Engineer: The starting design is an 86-residue minibinder against a NUDIX domain-containing protein from Chloroflexota.

Target: MNKHHHHKPSGLKTNKIGNETCVICGQVMYLDPKLVVAAIISDDNGIILVKRAIEPGVGKWSFPSGYVNRGETLESAMSREVMEECGIKVSVGWVSGLYSTEGNPIVLAVFNVDWLSGKLKVNDSETTDVRVFPINQLPDLAFEHDKNIIQDWVNNLEMRNVSR

Starting binder: MRRRRGRFIEVRGNRSQTRRELAEAILDALIRARRRGGASIRVNFAGLRISRRELIILIQSIAARRGIPPEDVRAYVADFRRFARQ

This is the structural model for those sequences.
């Protein structure tokens, strides 16, 4: 039985999220991670969340977020996604945190984002609602790590000196 | 007739404190004001670089960690907005 250096089903199967090596020829197939930006945007009433219309987490709430396009800055991607999902103009501020999980191709960058102008409205088909929630009364969140991300953001705020 | 001293509770920021420490002092004052029949508070921001929005976020977080029920937290935040405007 002869095998090629490109082995169709076994050498290139989906579900591989790291680098893959052809089992026949040894060629390395590099897969890029997927960079996602997410925004924590606050006003006097709390933080902005969007209600998901698509899986995963249909009907649950998450940060305004999206993939970064090739050649796009993180700040531009963040501003674009917030406008698309929430209908508001923003200024992208400091990085609250970077997040990754074993086996997950996504690297998530979370920003503190300032609301400049505009009124919240649903602007795309991937969301059904957008609202502001007090951080002590969060709705059902789509992703289990989101509470930790919010806590990290609050910790960043808490530790800053009142004079700076 | 109410006593003049019971009309408000002043909270002063210290330039060396963290934002959490200031927010804790404000929450304590809000709780104390309600115990005194709805006395108001005053927050002195002289020389401080912190927004009302940031303080509200921190008050909500601290109150939640203390186990204060959400309805009471809403009342304290409403009092803060009313009496401690910048």

How does it sit?

Analyst: Binder residues 15–20 and 49 hydrogen-bond along the target's tail, E158–R164. The binder's second and third helices lie against target S42–N45 and P134–Q137, with the second also reaching W153 and E158. Every structure and binding verdict here comes from computer modelling, not measurement.

Engineer: Binder R49 pairs backbones with target V162 and rests against S163 and R164. How does R49P affect complex formation?

Analyst: It is predicted to be unaffected. Proline, lacking an amide hydrogen, only packs against target V162, and binder residues 15–17 lose their bonds to target N161. These bonds seem dispensable. The starting design stays the running best.

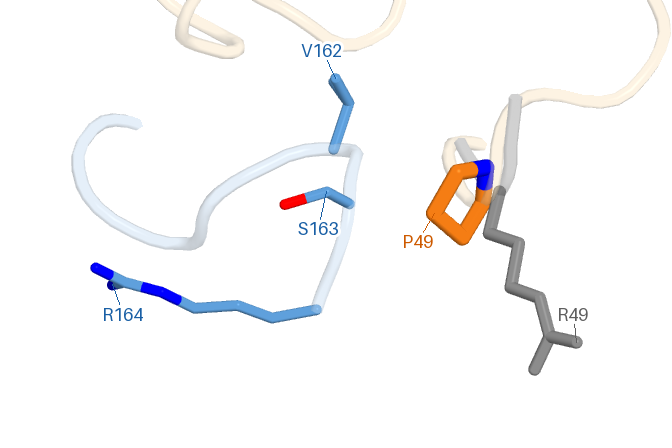
R49P beside target V162, S163 and R164, with the old side chain gray, the new orange and the target blue. Throughout, dashed lines are the polar contacts of just the one model drawn; the description keeps to bonds found in a majority of the models.

Engineer: Next come L48I, Q60W, S61Y and V73Q. The originals contact target V162, contact P134 and N136, graze I135, V154 and E158, and graze N136, respectively. Enhancing or reducing for affinity?

Analyst: Expected to be reducing. Y61 reaches target Q151 and Q73 bonds to N136, but binder I57, P70 and R74 lose contacts with target I135 and Q137. The aromatics may crowd the helix, though no substitution is isolated.

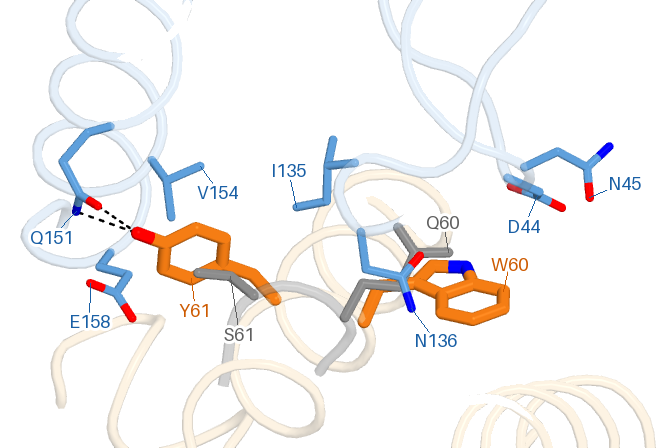
Q60W and S61Y near target I135, N136, Q151 and V154.

Engineer: Binder A64 only brushes target N136. Does A64L at least equal the running best?

Analyst: Yes, it is predicted to match it. Leucine packs against target N136, but this polar neighbour probably offers little hydrophobic reward.

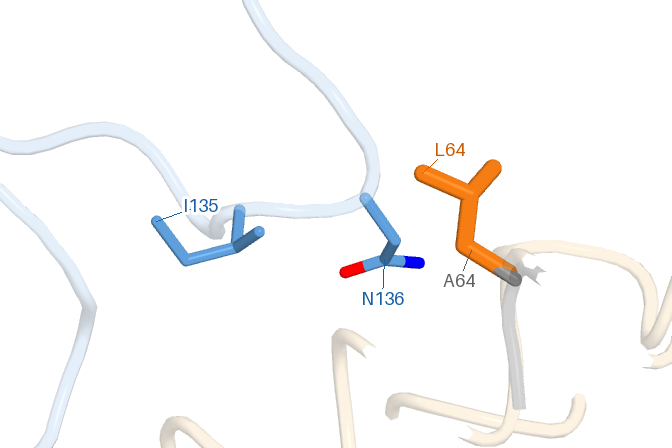
A64L beside target I135 and N136.

Engineer: Take R15M, R19N, L48E and S61P. Both arginines bond to the target's tail, L48 contacts its V162, and S61 skims its I135, V154 and E158. Favourable or unfavourable?

Analyst: Strongly unfavourable in the prediction, with no reliable placement of the binder. Proline could disrupt the second helix, but any of the four may contribute.

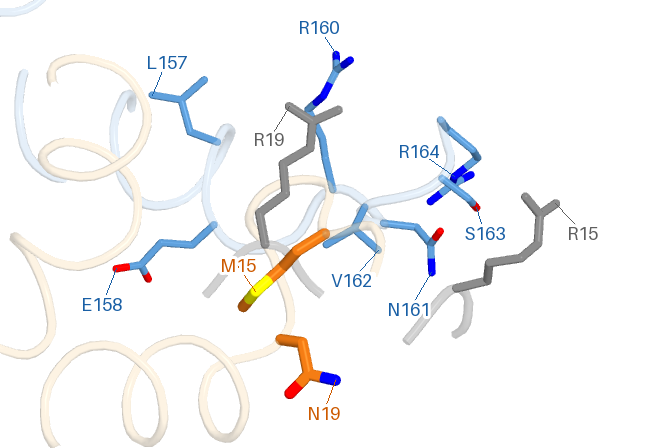
R19N and R15M, laid onto the earlier design's pose, near target L157, E158 and R160–R164.

Engineer: Binder L58 lies against target E158. Is L58H a gain or a loss?

Analyst: A large predicted loss, leaving no dependable pose. Target V154 and L157 are nearby, so a polar ring probably fits this partly greasy surface poorly.

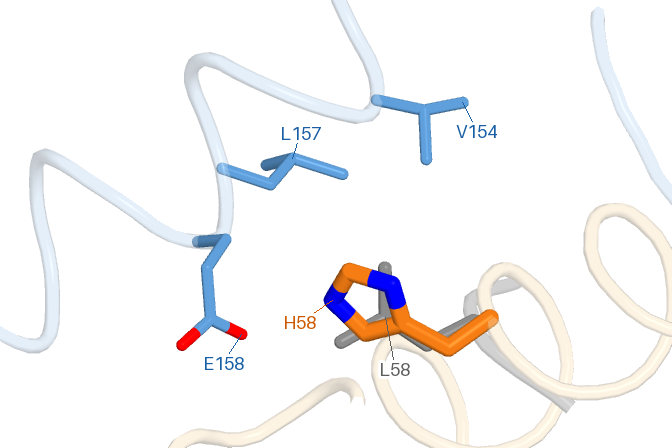
L58H with target V154, L157 and E158.

Engineer: Binder T18 lightly touches target E158–V162. What does T18N do to complex formation?

Analyst: It is predicted to change little. Asparagine packs against target M159, while binder S16 and R19 each lose a bond to the tail, perhaps an even trade.

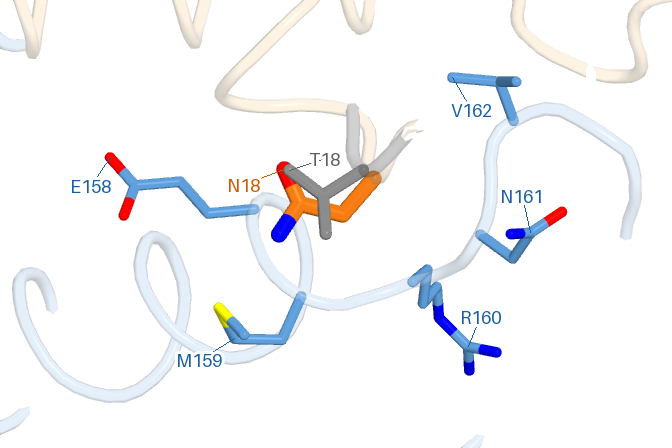
T18N alongside target E158–V162.

Engineer: Binder L48 rests on target V162. Does L48V enhance or reduce affinity?

Analyst: Expected to do neither. Valine and binder Q17 both lose touch with target V162, while binder I57 gains target L157. Leucine's reach seems unnecessary here.

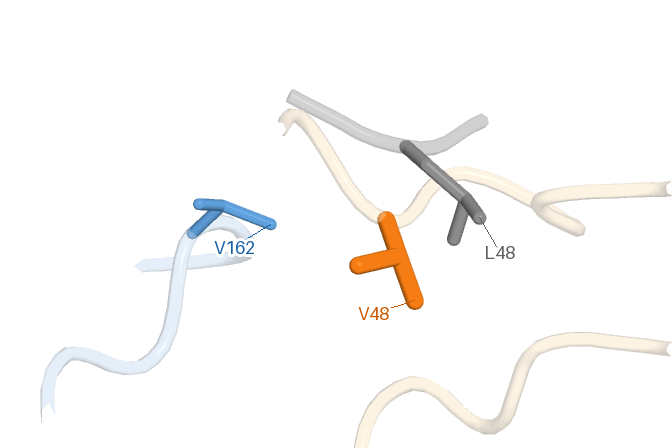
L48V near target V162.

Engineer: Now R15H, G47A, I57W and V73I. R15 bonds to target N161 and S163, G47 has no lasting contact, I57 sits against target I135 and W153, and V73 grazes N136. Does this design reach the running best?

Analyst: No, it is predicted to fall far short, with no credible pose. Tryptophan may overfill the space isoleucine occupies, though the other substitutions share suspicion.

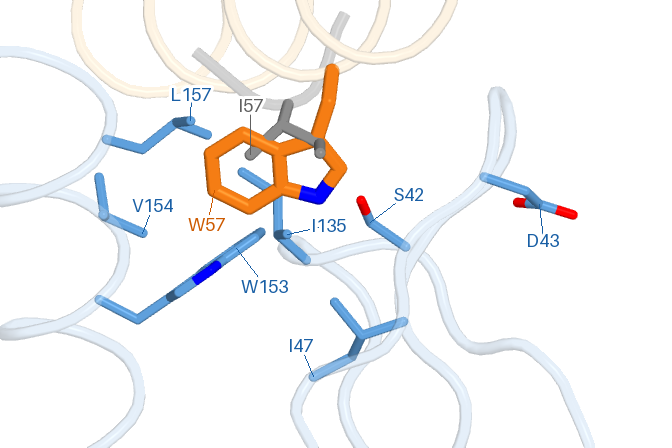
I57W among target S42, I135, W153 and L157.

Engineer: Binder S61 skims target I135, V154 and E158. Is S61A favourable or unfavourable?

Analyst: Predicted favourable, and it becomes the running best. Alanine still only skims target I135 and V154, and binder I57 loses its packing on I135, so contacts do not explain the gain. Alanine plausibly steadies the helix and suits these nonpolar neighbours.

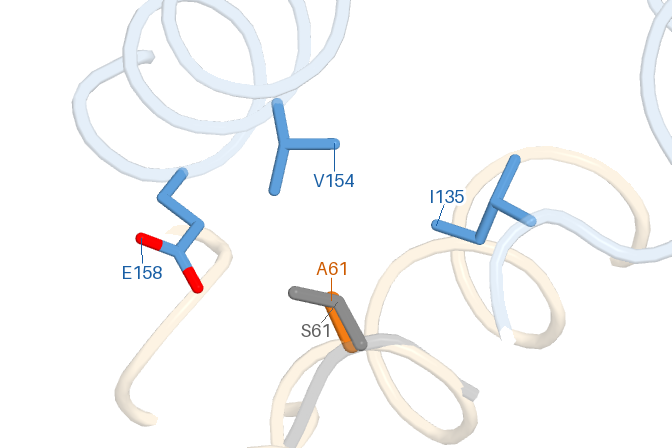
S61A facing target I135, V154 and E158.

Engineer: On that design, try S16M and A64L. S16 has a backbone bond with target N161, and A64 brushes N136. Gain or loss?

Analyst: Seemingly a wash, as modelled. Methionine gives up the bond, and leucine again meets target N136 without evident benefit.

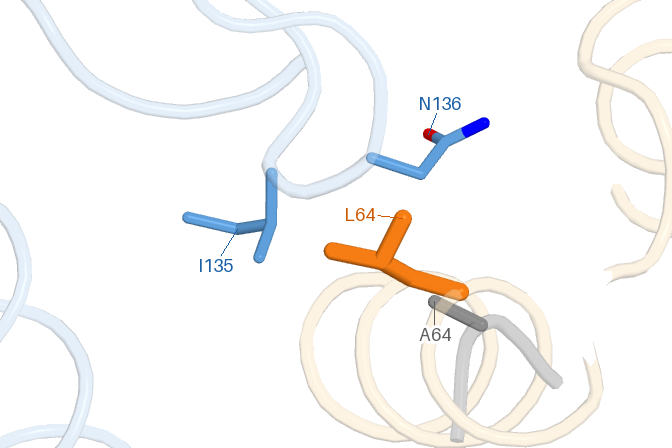
A64L next to target I135 and N136.

Engineer: Binder R15 bonds to target N161 and S163, while R49 contacts V162–R164. How do R15N and R49E affect complex formation?

Analyst: No real change is predicted. E49 keeps the backbone pairing and forms a salt bridge with target R164, while N15 loses its bonds. An ion pair at the chain's end may be worth little.

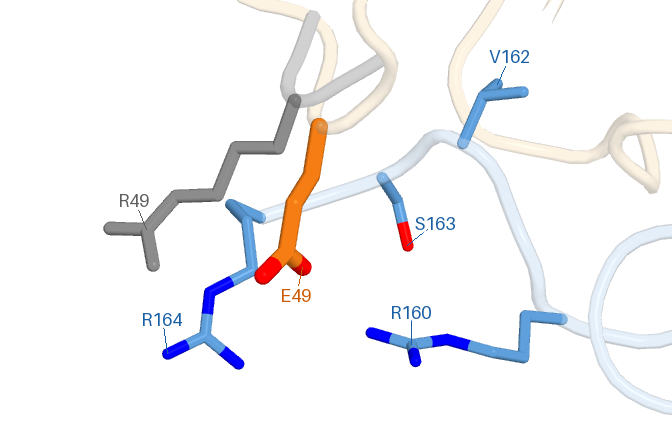
R49E with target R160 and V162–R164.

Engineer: Consider S16N, G47E, L48V and R53K. The first three sites touch target N161, S163 and V162, respectively; R53 bonds to S42 and rests on D43. Enhancing or reducing?

Analyst: Expected to be neither. Lysine keeps both partners and forms a salt bridge with target D114, so either positive side chain appears to suit this acidic patch.

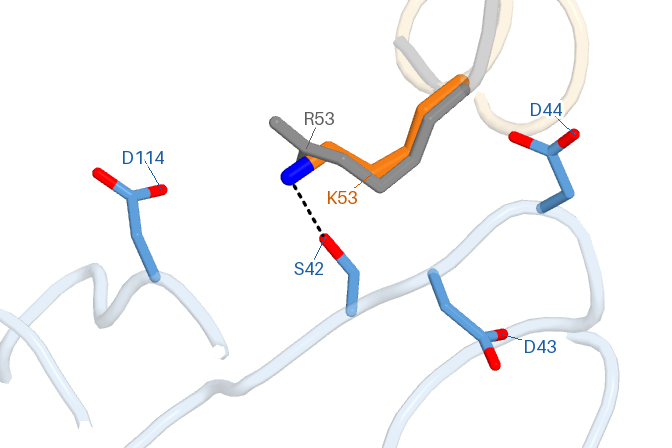
R53K near target S42–D44 and D114.

Engineer: Binder R65 forms a salt bridge with target E158, and P70 lies against Q137. Do R65V and P70Q hold level with the running best?

Analyst: No, they are predicted to fall far below it. Q70 adds a bond to target N136's backbone, but V65 loses contact. The missing salt bridge is a plausible cause, though replacing proline could matter too.

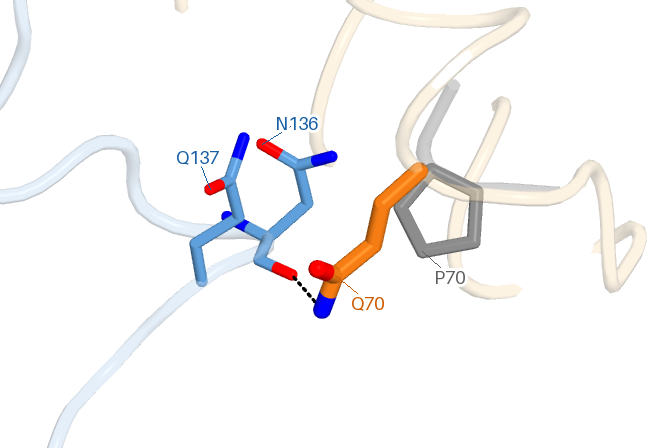
P70Q beside target N136 and Q137.

Engineer: Next are S16G and R19N. S16 bonds to target N161; R19 pairs backbones with E158 and R160 and also contacts N161 and V162. Favourable or unfavourable?

Analyst: Predicted favourable, making this the running best. G16 loses its bond, but N19 keeps the pairing and bonds to the backbone of target L157 and R160. Binder E54, I57 and Q60 also gain contacts. Removing a positive charge beside target R160 may help, though neither substitution is isolated.

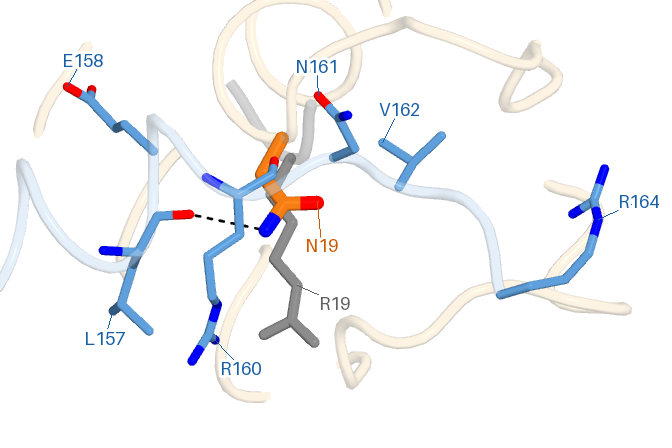
R19N along target L157, E158 and R160–V162.

Engineer: Binder T18 grazes the target's tail, and R53 now engages target S42, D43 and D114. Are T18A and R53Q a gain or a loss?

Analyst: A large modelled loss. A18 grazes the same residues, but Q53 loses the S42 bond and D114 bridge, and binder Q60 loses contacts. Since lysine was tolerated, the missing charge is the likelier cause, although T18A may contribute.

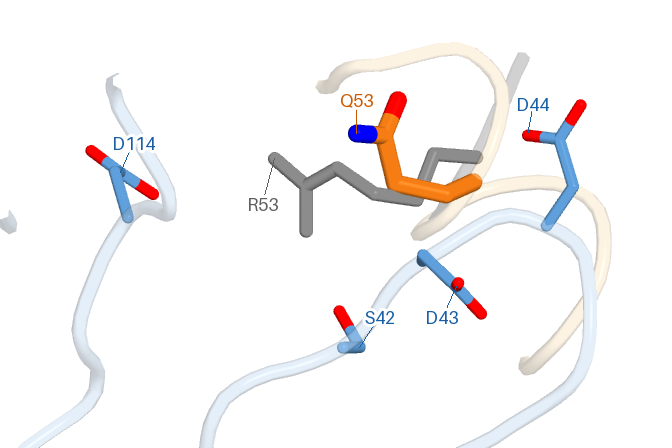
R53Q with target S42–D44 and D114.

Engineer: Binder R15 now leans on target R164. How does R15D affect complex formation?

Analyst: It is predicted to be unaffected. Aspartate merely brushes target S163, suggesting that this side chain contributes little.

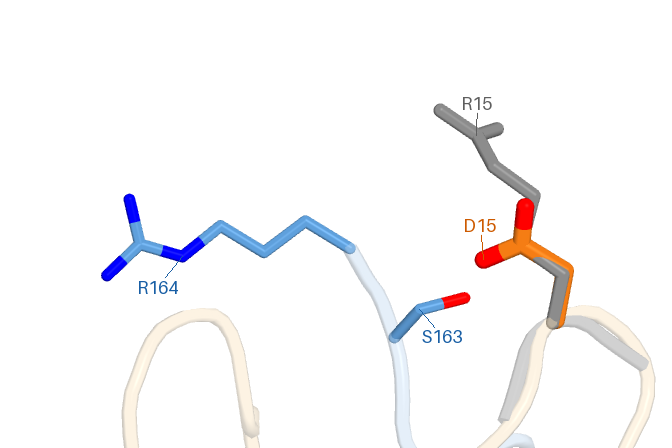
R15D near target S163 and R164.

Engineer: Take R15E, G16S, N19G and R81K. R15 leans on target R164, G16 grazes N161 and S163, N19 bonds to L157, E158 and R160, and R81 to D44 and N45. Enhancing or reducing?

Analyst: Expected to be enhancing, so it becomes the running best. E15 makes no lasting contact, S16 bonds to target S163, and K81 keeps its bonds while packing against D44. G19 retains the backbone pairing, suggesting that no side chain is needed there. Binder I50 and I57 gain target V162 and L157. No single substitution can take the credit.

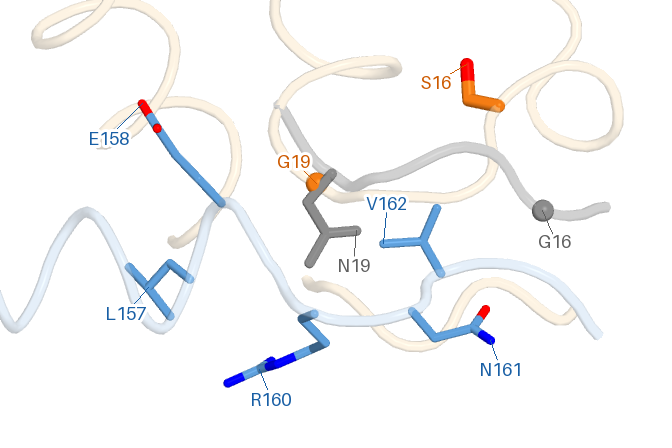
N19G and G16S beside target L157, E158 and R160–V162.

Engineer: Which design is best overall?

Analyst: That last one, carrying R15E, R19G, S61A and R81K relative to the start. It is predicted to bind far better, with a confidently modelled interface.

Final binder: MRRRRGRFIEVRGNESQTGRELAEAILDALIRARRRGGASIRVNFAGLRISRRELIILIQAIAARRGIPPEDVRAYVADFKRFARQ

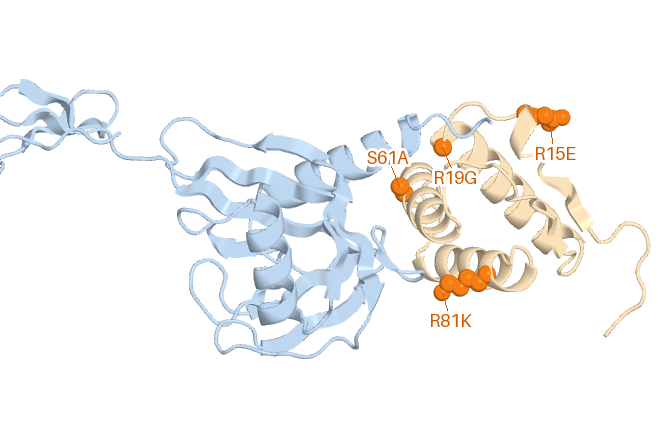
The whole final complex, target pale blue and binder pale orange, with side chains that differ from the start as orange spheres.

Engineer: What does this target want from a binder?

Analyst: The predictions favour backbone pairing with the target's tail, particularly from binder positions 19 and 20, with a small, uncharged residue at 19. Binder positions 15, 16, 48 and 49 tolerate variety.

On the second helix, they favour aliphatic I57 and L58 against the target's hydrophobic patch around W153 and L157, and alanine at 61. Positive side chains at binder 52, 53 and 65 meet target D44, D114 and E158, while binder Q60, R74 and K81 supply hydrogen bonds around target N45, I135 and Q137.

The clearest thing to avoid is histidine at 58. On weaker evidence from combined substitutions, the predictions also disfavour bulky aromatics at 57, 60 or 61, proline at 61, and removing the charge at 53 or 65.